# Interface substitutions in a minibinder against a Rhabdothermincola ester cyclase

The target is an ester cyclase from Rhabdothermincola.

Target sequence: MPDPQLRRRREAVIEALLEIERTGDLDRLPEVFPHPRYELIGNNRVYDGVEVCTRYLKERRNAFPDYGAELIALYHADDAVIAEAWVTGTHRGRIEGFEPTGKGFRFRAAAFFLFDGDTLTCFRNYFDHATIARQLA

Starting binder sequence: GKLSKLIREILKEFRKVKSSFQKLLNLYVKEIKAAGENAEEKLVEFFAVGGSIDYEFTLAEEYLEILLKEVEKEEKEGGEDEN

This is the structural model for those sequences.
């Protein structure tokens, strides 16, 4: 179990990352996530590296400008912070080739933020993609 | 240079194919909705398959763009040009 100071530093990194994603200030992504890696387990997507992850985040923000998370619980492990959350948004732009539907989504996710010390090394997110697809259909 | 010019040509055709595929995706979504019967189940299945194909196109395009940047850098540093 990491000490309280390390836990707070890790939480601060996650908060900074989420703010960068929310505001679209993506040039700053490497400041909080030096080698970004996003693993989306629910639909088997992997984005690795600054350019690829930045493109993904731009497209996600364009598709879901109100993309957000409502924290349910936060857990600390030796090398991870796990956030259980509701993820919400409205489909207002093209994503994965599909035109927007105007419909909203709300789904449960378990997000693993993997750390080496206080350095974020991977975002790994578990969710049920079929739930999202039904809400947006 | 010769290599970067070829990569640019490949990207141009790749983007045309990707655009045509996206048109197919959205036409088929409309057809599934218009048919009505089992539309939700069919859309869920099609979002999975169609979205996966678009994801692969998007990654390939991105890595071609990365390759182009690297080849252009090497051409400038090596002084290599067309011919």
């Amino acid at each position: 179990m990491p000490d309280p100071q390390l836990r707070r530093r890790r939480e601060a990194v996650i908060e900074a990352l989420l703010e960068i994603e929310r505001t679209g200030d993506l040039d700053r992504l490497p400041e909080v996530f030096p080698h970004p890696r996003y693993e989306l387990i629910g639909n088997n997507r992997v984005y690795d590296g600054v350019e690829v992850c930045t493109r993904y985040l731009k497209e996600r923000r364009n598709a879901f400008p109100d993309y957000g998370a409502e924290l349910i619980a936060l857990y600390h492990a030796d090398d991870a912070v796990i956030a259980e959350a509701w993820v919400t948004g409205t489909h207002r732009g093209r994503i994965e080739g599909f035109e927007p539907t105007g419909k909203g989504f709300r789904f449960r996710a378990a997000a693993f933020f993997l750390f080496d010390g206080d350095t974020l090394t991977c975002f790994r997110n578990y969710f049920d993609h079929a739930t999202i697809a039904r809400q947006l259909a | 240079g010769k290599l970067s010019k070829l990569i640019r040509e490949i990207l141009k055709e790749f983007r045309k194919v990707k655009s045509s595929f996206q048109k197919l995706l959205n036409l088929y979504v409309k057809e599934i909705k218009a048919a009505g019967e089992n539309a939700e189940e069919k859309l869920v299945e099609f979002f999975a398959v169609g979205g996966s194909i678009d994801y692969e196109f998007t990654l390939a395009e991105e890595y071609l763009e990365i390759l182009l940047k690297e080849v252009e850098k090497e051409e400038k540093e090596g002084g290599e040009d067309e011919n």

All structures, and all verdicts on whether a substitution strengthens, weakens or preserves binding, are computed rather than measured.

## Nonpolar contacts and salt bridges

Leu43 to Arg on the binder: predicted binding is far below that of the running best, here the starting design. Leu43, in the binder's second helix, rests against target Ala137, whereas the mutant cannot be placed reliably on the target. A long, charged side chain is probably a poor partner for alanine's methyl group.

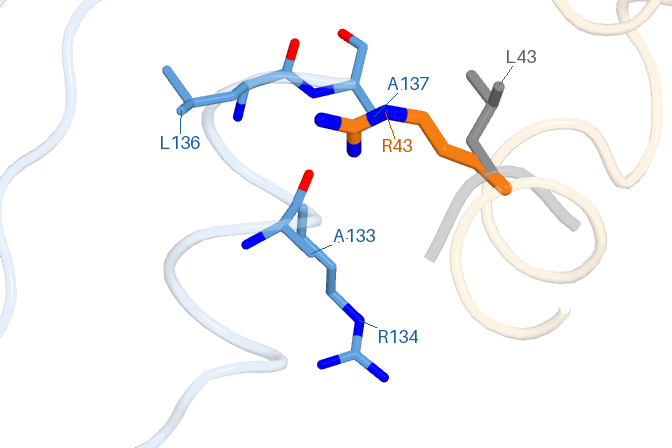
Leu43 to Arg, overlaid on the earlier design's pose, with the old side chain in gray, the new one in orange and target Ala133, Arg134, Leu136 and Ala137 in blue. These views use one predicted model apiece and draw its polar contacts as dashes; the text goes by what most predictions agree on, which may be fewer bonds.

For Val29 to His with Lys69 to Gly, predicted affinity is greatly diminished. In the running best, first-helix Val29 touches target Phe98, and second-helix Lys69 forms a salt bridge with target Glu51. The mutant yields no dependable complex. Added polarity beside the ring, a lost charge pair or a helix loosened by glycine could each be responsible.

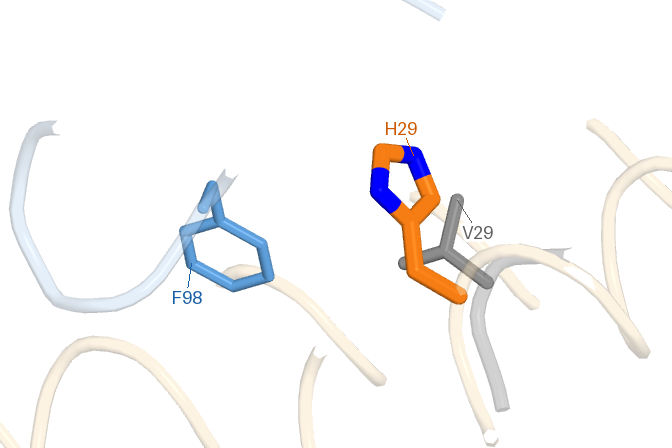
Binder Val29 to His beside target Phe98.

The binder is next modified by Glu61 to Ala, and its computed affinity falls sharply. Glu61, on the second helix, pairs with Arg55 on a target helix. Alanine cannot form this salt bridge, and the mutant's placement is uncertain, which suggests that the carboxylate helps position the binder.

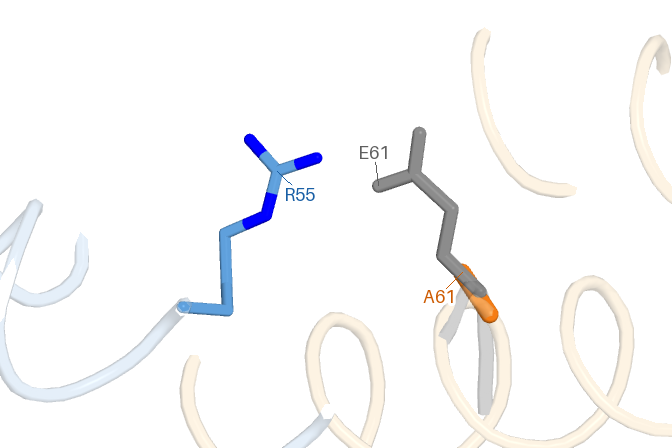
Binder Glu61 to Ala near target Arg55.

## The target strand at Arg45 to Tyr47

The sequence containing Tyr55 to Trp and Glu65 to Tyr is predicted to bind much more loosely. Binder Tyr55 lies against target Arg45 and Tyr47 and hydrogen-bonds to the backbone of Val46, while binder Glu65, further along the second helix, pairs with target Arg55. No convincing bound arrangement emerges. Tryptophan is bulkier and lacks the hydroxyl, and tyrosine lacks glutamate's charge, but their effects cannot be separated.

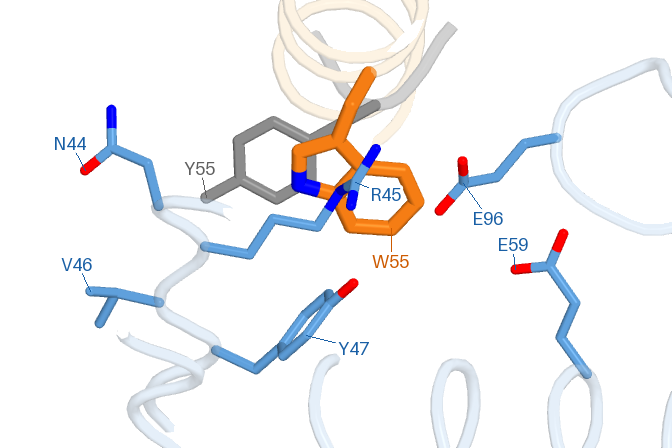
Binder Tyr55 to Trp, with target residues including Arg45, Val46 and Tyr47.

Ser52 to Trp on the binder: modelled binding is far down against the running best. This second-helix serine hydrogen-bonds to target Arg45, and the mutant has no trustworthy binding geometry. A large indole may not fit where a small hydroxyl approaches the strand.

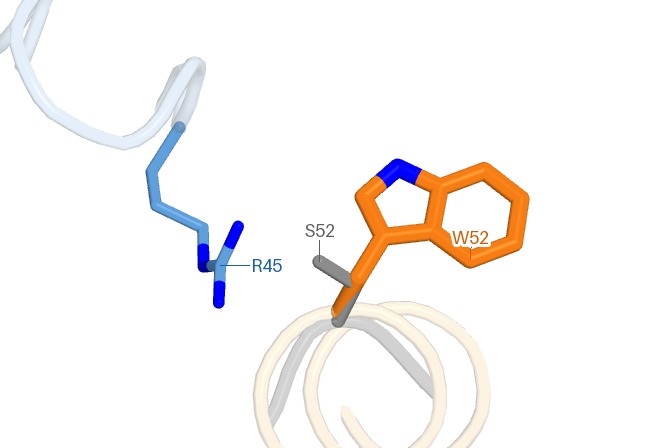
Binder Ser52 to Trp, overlaid on the earlier design's pose, beside target Arg45.

## The patch around target Phe98 and Ala133

With Phe46 to Leu, predicted affinity is improved over the running best. Both side chains reach from the second helix to Phe98 in a target loop, so the contacts alone do not explain the gain. The smaller leucine may fit more comfortably against the ring while keeping the contact nonpolar. Leu46 is carried forward.

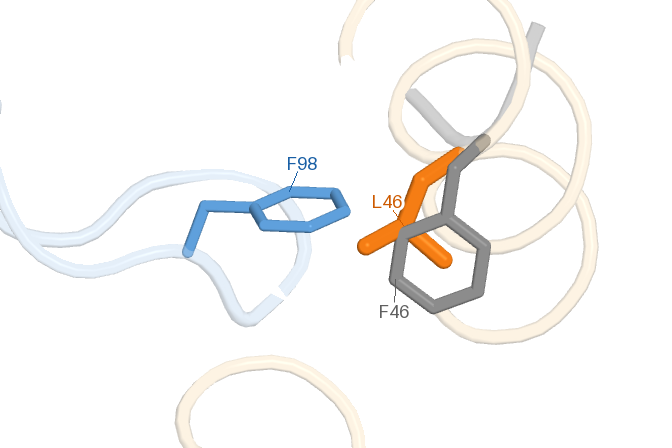
Binder Phe46 to Leu against target Phe98.

Phe47 to Arg and Asp54 to Tyr together modify the second helix, and computed affinity drops steeply. Binder Phe47 contacts target Phe98, Ala133 and Ala137; arginine keeps the first two and exchanges Ala137 for His129. Binder Asp54 touches target Glu96 and hydrogen-bonds to the Gly97 backbone, although it sits near the like charge of target Glu59. Tyrosine touches Glu96 and Gly97 without that bond.

Binder Gln22 gains packing against target Arg94, but binder Asn26 loses its hydrogen bonds to the backbone of target Gly97 and Glu99. A weaker polar hold on this loop is a plausible cause, though neither substitution can be singled out.

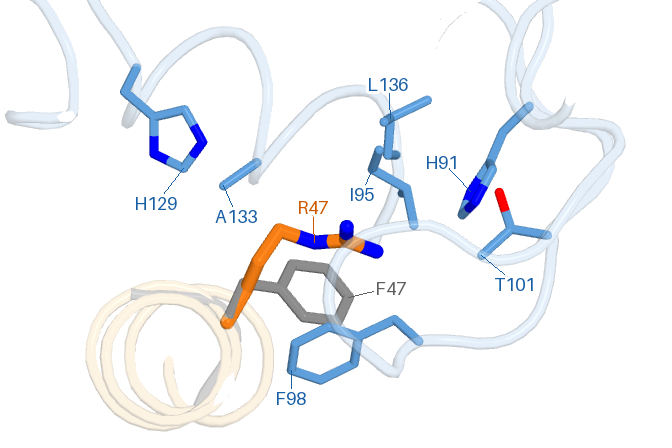
Binder Phe47 to Arg among target residues including Phe98, His129 and Ala133.

The mutant carrying Leu43 to Phe and Gly50 to Gln is expected to bind far less tightly. On the second helix of the running best, Leu43 meets target Ala137 and Gly50 only grazes target Phe98. Both replacements add bulk and may crowd the patch, but the modelled complex is too uncertain to show this.

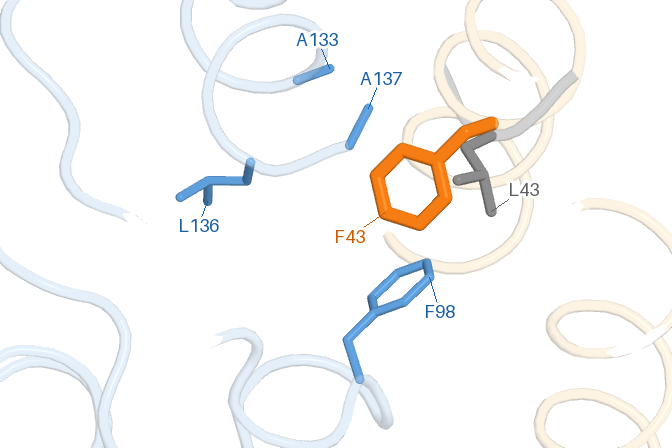
Binder Leu43 to Phe with target Phe98, Ala133, Leu136 and Ala137.

## The target helix at Arg55 and the loop at Phe98

Glu62 to Val and Glu65 to Arg on the binder: predicted binding is up by a large margin. Second-helix Glu62 lies against target Arg55 and forms a salt bridge with it, whereas valine fits against target Glu51, Val52 and Arg55. Binder Arg65 gives up the salt bridge made by glutamate and finds no stable partner.

Elsewhere, binder Thr58 gains contact with target Arg55, and binder Glu61 recovers its starting salt bridge to it. Binder Lys18 comes near the same positive charge, and binder Ser52 loses its hydrogen bond to target Arg45. Broader packing may explain the gain, although this mutant alone cannot apportion credit. Both substitutions are carried forward.

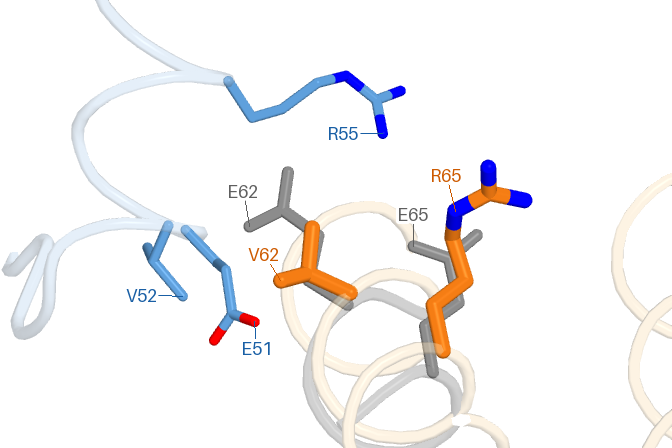
Binder Glu62 to Val and Glu65 to Arg with target Glu51, Val52 and Arg55.

For Phe47 to Arg alone, predicted affinity is much diminished versus the new running best. The substitution removes the ring that covers target Phe98, Ala133 and Ala137, and the binder's position becomes poorly defined. In this sequence, at least, a charge seems to be a poor replacement for that nonpolar contact.

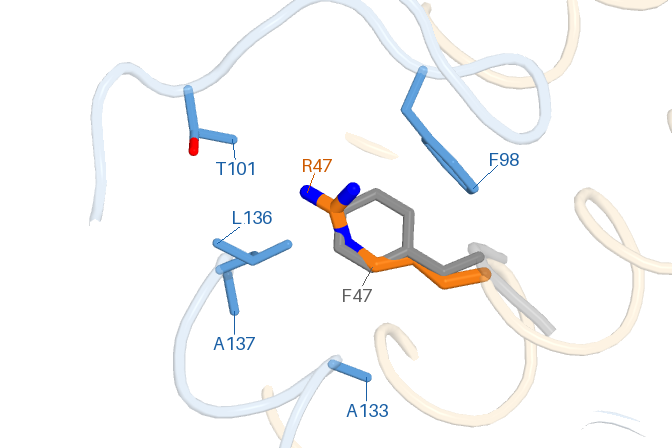
Binder Phe47 to Arg with target Phe98, Thr101, Ala133, Leu136 and Ala137.

When Leu25 to Val modifies the first helix, computed affinity falls a long way. Leucine reaches target Gly97 and Phe98, but the shorter valine reaches only Phe98. Binder Leu46 also loses contact with that ring, and binder Asp54 loses its bond to the Gly97 backbone. Leucine's length appears to help seat the loop against both binder helices.

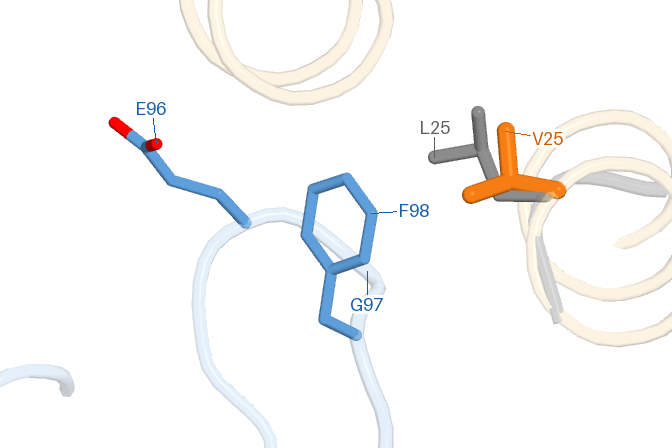
Binder Leu25 to Val beside target Glu96, Gly97 and Phe98.

The sequence containing Arg65 to Glu is predicted to bind more tightly than the running best. Where arginine has no lasting target contact, the restored glutamate pairs again with target Arg55, a likely source of the gain. Binder Asp54 also no longer sits close to target Glu59. Glu65 is carried forward. This design differs from the earlier Phe46 to Leu mutant only by Val62, so the large gain of the double substitution can now be credited to valine.

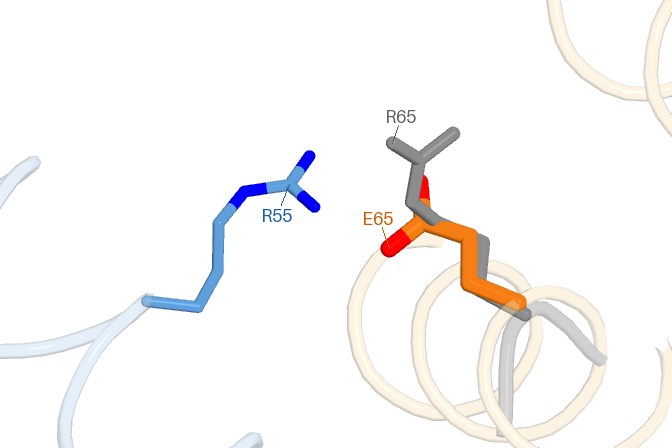
Binder Arg65 to Glu near target Arg55.

## The target loop from Arg94 to Glu99

Asp54 to Gly on the binder: modelled binding is down against the running best. Aspartate rests on target Glu96 and hydrogen-bonds to the Gly97 backbone, while glycine merely brushes Glu96. The missing bond and packing probably account for the decline, and glycine may also make the second helix more flexible.

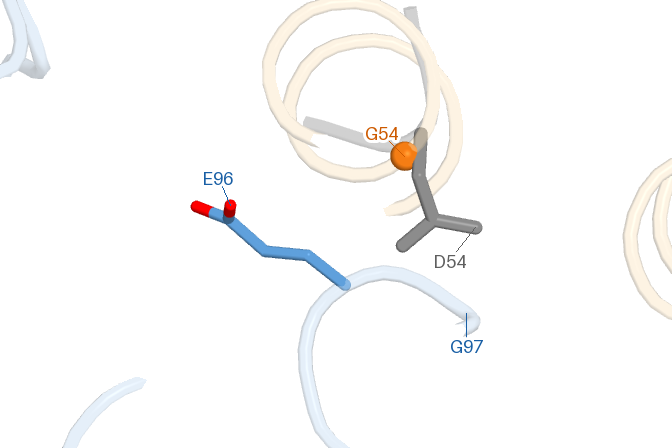
Binder Asp54 to Gly beside target Glu96 and Gly97.

With Val29 to Ile and Glu61 to Gln, predicted affinity is severely reduced. Isoleucine keeps valine's contact with target Phe98, but binder Leu46 loses its own. Neutral glutamine makes only glancing contact with target Arg55 in place of a salt bridge. The result agrees with a need for charge at binder position 61, as the alanine mutant suggests, although extra bulk at position 29 may contribute.

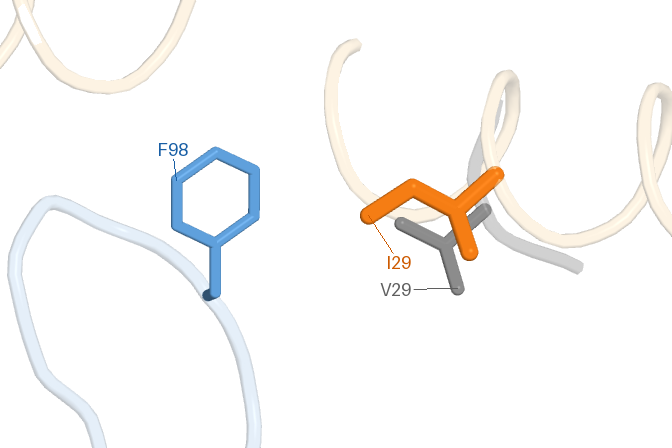
Binder Val29 to Ile against target Phe98.

Phe47 to Arg is applied to the current running best, and computed affinity holds about steady. Arginine retains contact with target Phe98 and Ala133 but not Ala137, perhaps using its methylene groups and flat guanidinium in place of the ring. This mutant differs from the earlier single Phe47 to Arg mutant only in having Glu65 instead of Arg65. The distant salt bridge may make the interface more tolerant, though the local contacts do not establish this. The running best keeps Phe47.

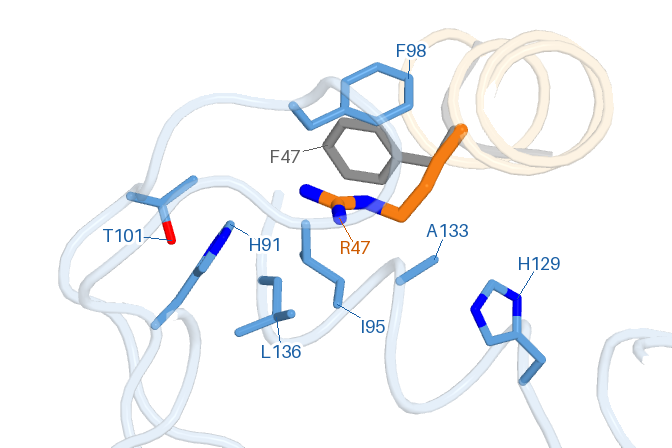
Binder Phe47 to Arg with target residues including Ile95, Phe98, His129 and Ala133.

The mutant with Gln22 to Met is expected to bind much more weakly. First-helix Gln22 hydrogen-bonds to target Arg94 and touches Gly97. Methionine contacts target Gly97 and Phe98 but loses the bond. Binder Phe47 also loses contact with target Ala133, and binder Asp54 again approaches the like charge of target Glu59. The added nonpolar contact apparently does not compensate, and Gln22 stays.

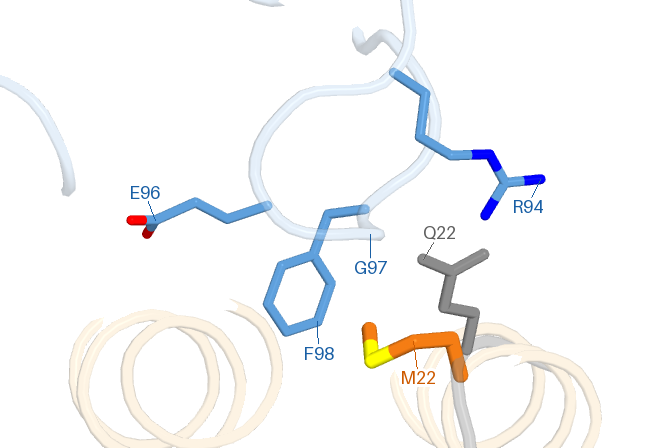
Binder Gln22 to Met with target Arg94, Glu96, Gly97 and Phe98.

## The whole interface

The best design overall carries Phe46 to Leu and Glu62 to Val. Its predicted binding is far better than that of the starting design, and its interface is modelled with confidence.

Final binder sequence: GKLSKLIREILKEFRKVKSSFQKLLNLYVKEIKAAGENAEEKLVELFAVGGSIDYEFTLAEVYLEILLKEVEKEEKEGGEDEN

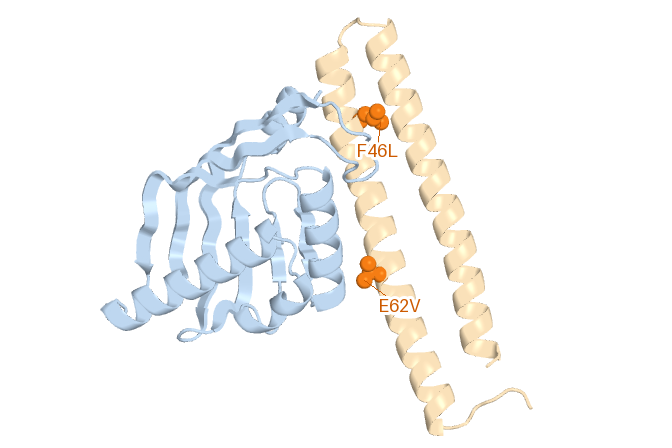
The final complex, with the target in pale blue, the binder in pale orange and the side chains changed by Phe46 to Leu and Glu62 to Val as orange spheres.

The predictions favor closely fitted nonpolar side chains around target Phe98, supplied by binder Leu25, Val29, Leu46 and Phe47, with Leu43 and Val44 extending the patch to target Ala137 and Ala133. Size matters in both directions: leucine is preferred to valine at position 25 and to phenylalanine at position 46. Beside this cluster, the target loop takes hydrogen bonds from binder Gln22, Asn26 and Asp54, while the target strand takes them from Tyr55 and the backbone of Gly51.

At the target helix bearing Glu51, Val52 and Arg55, the predictions favor a compact nonpolar residue at binder position 62 between glutamates at 61 and 65 that pair with Arg55. Binder Thr58, Tyr63 and Ile66 add packing along that helix.

The predictions disfavor removing the negative charge at binder position 61 or 65, giving up the hydrogen-bonding side chain at 22 or 54, and placing arginine at 43 or tryptophan at 52. Arginine at 47 is neutral at best and can be very costly, leaving phenylalanine the safer choice.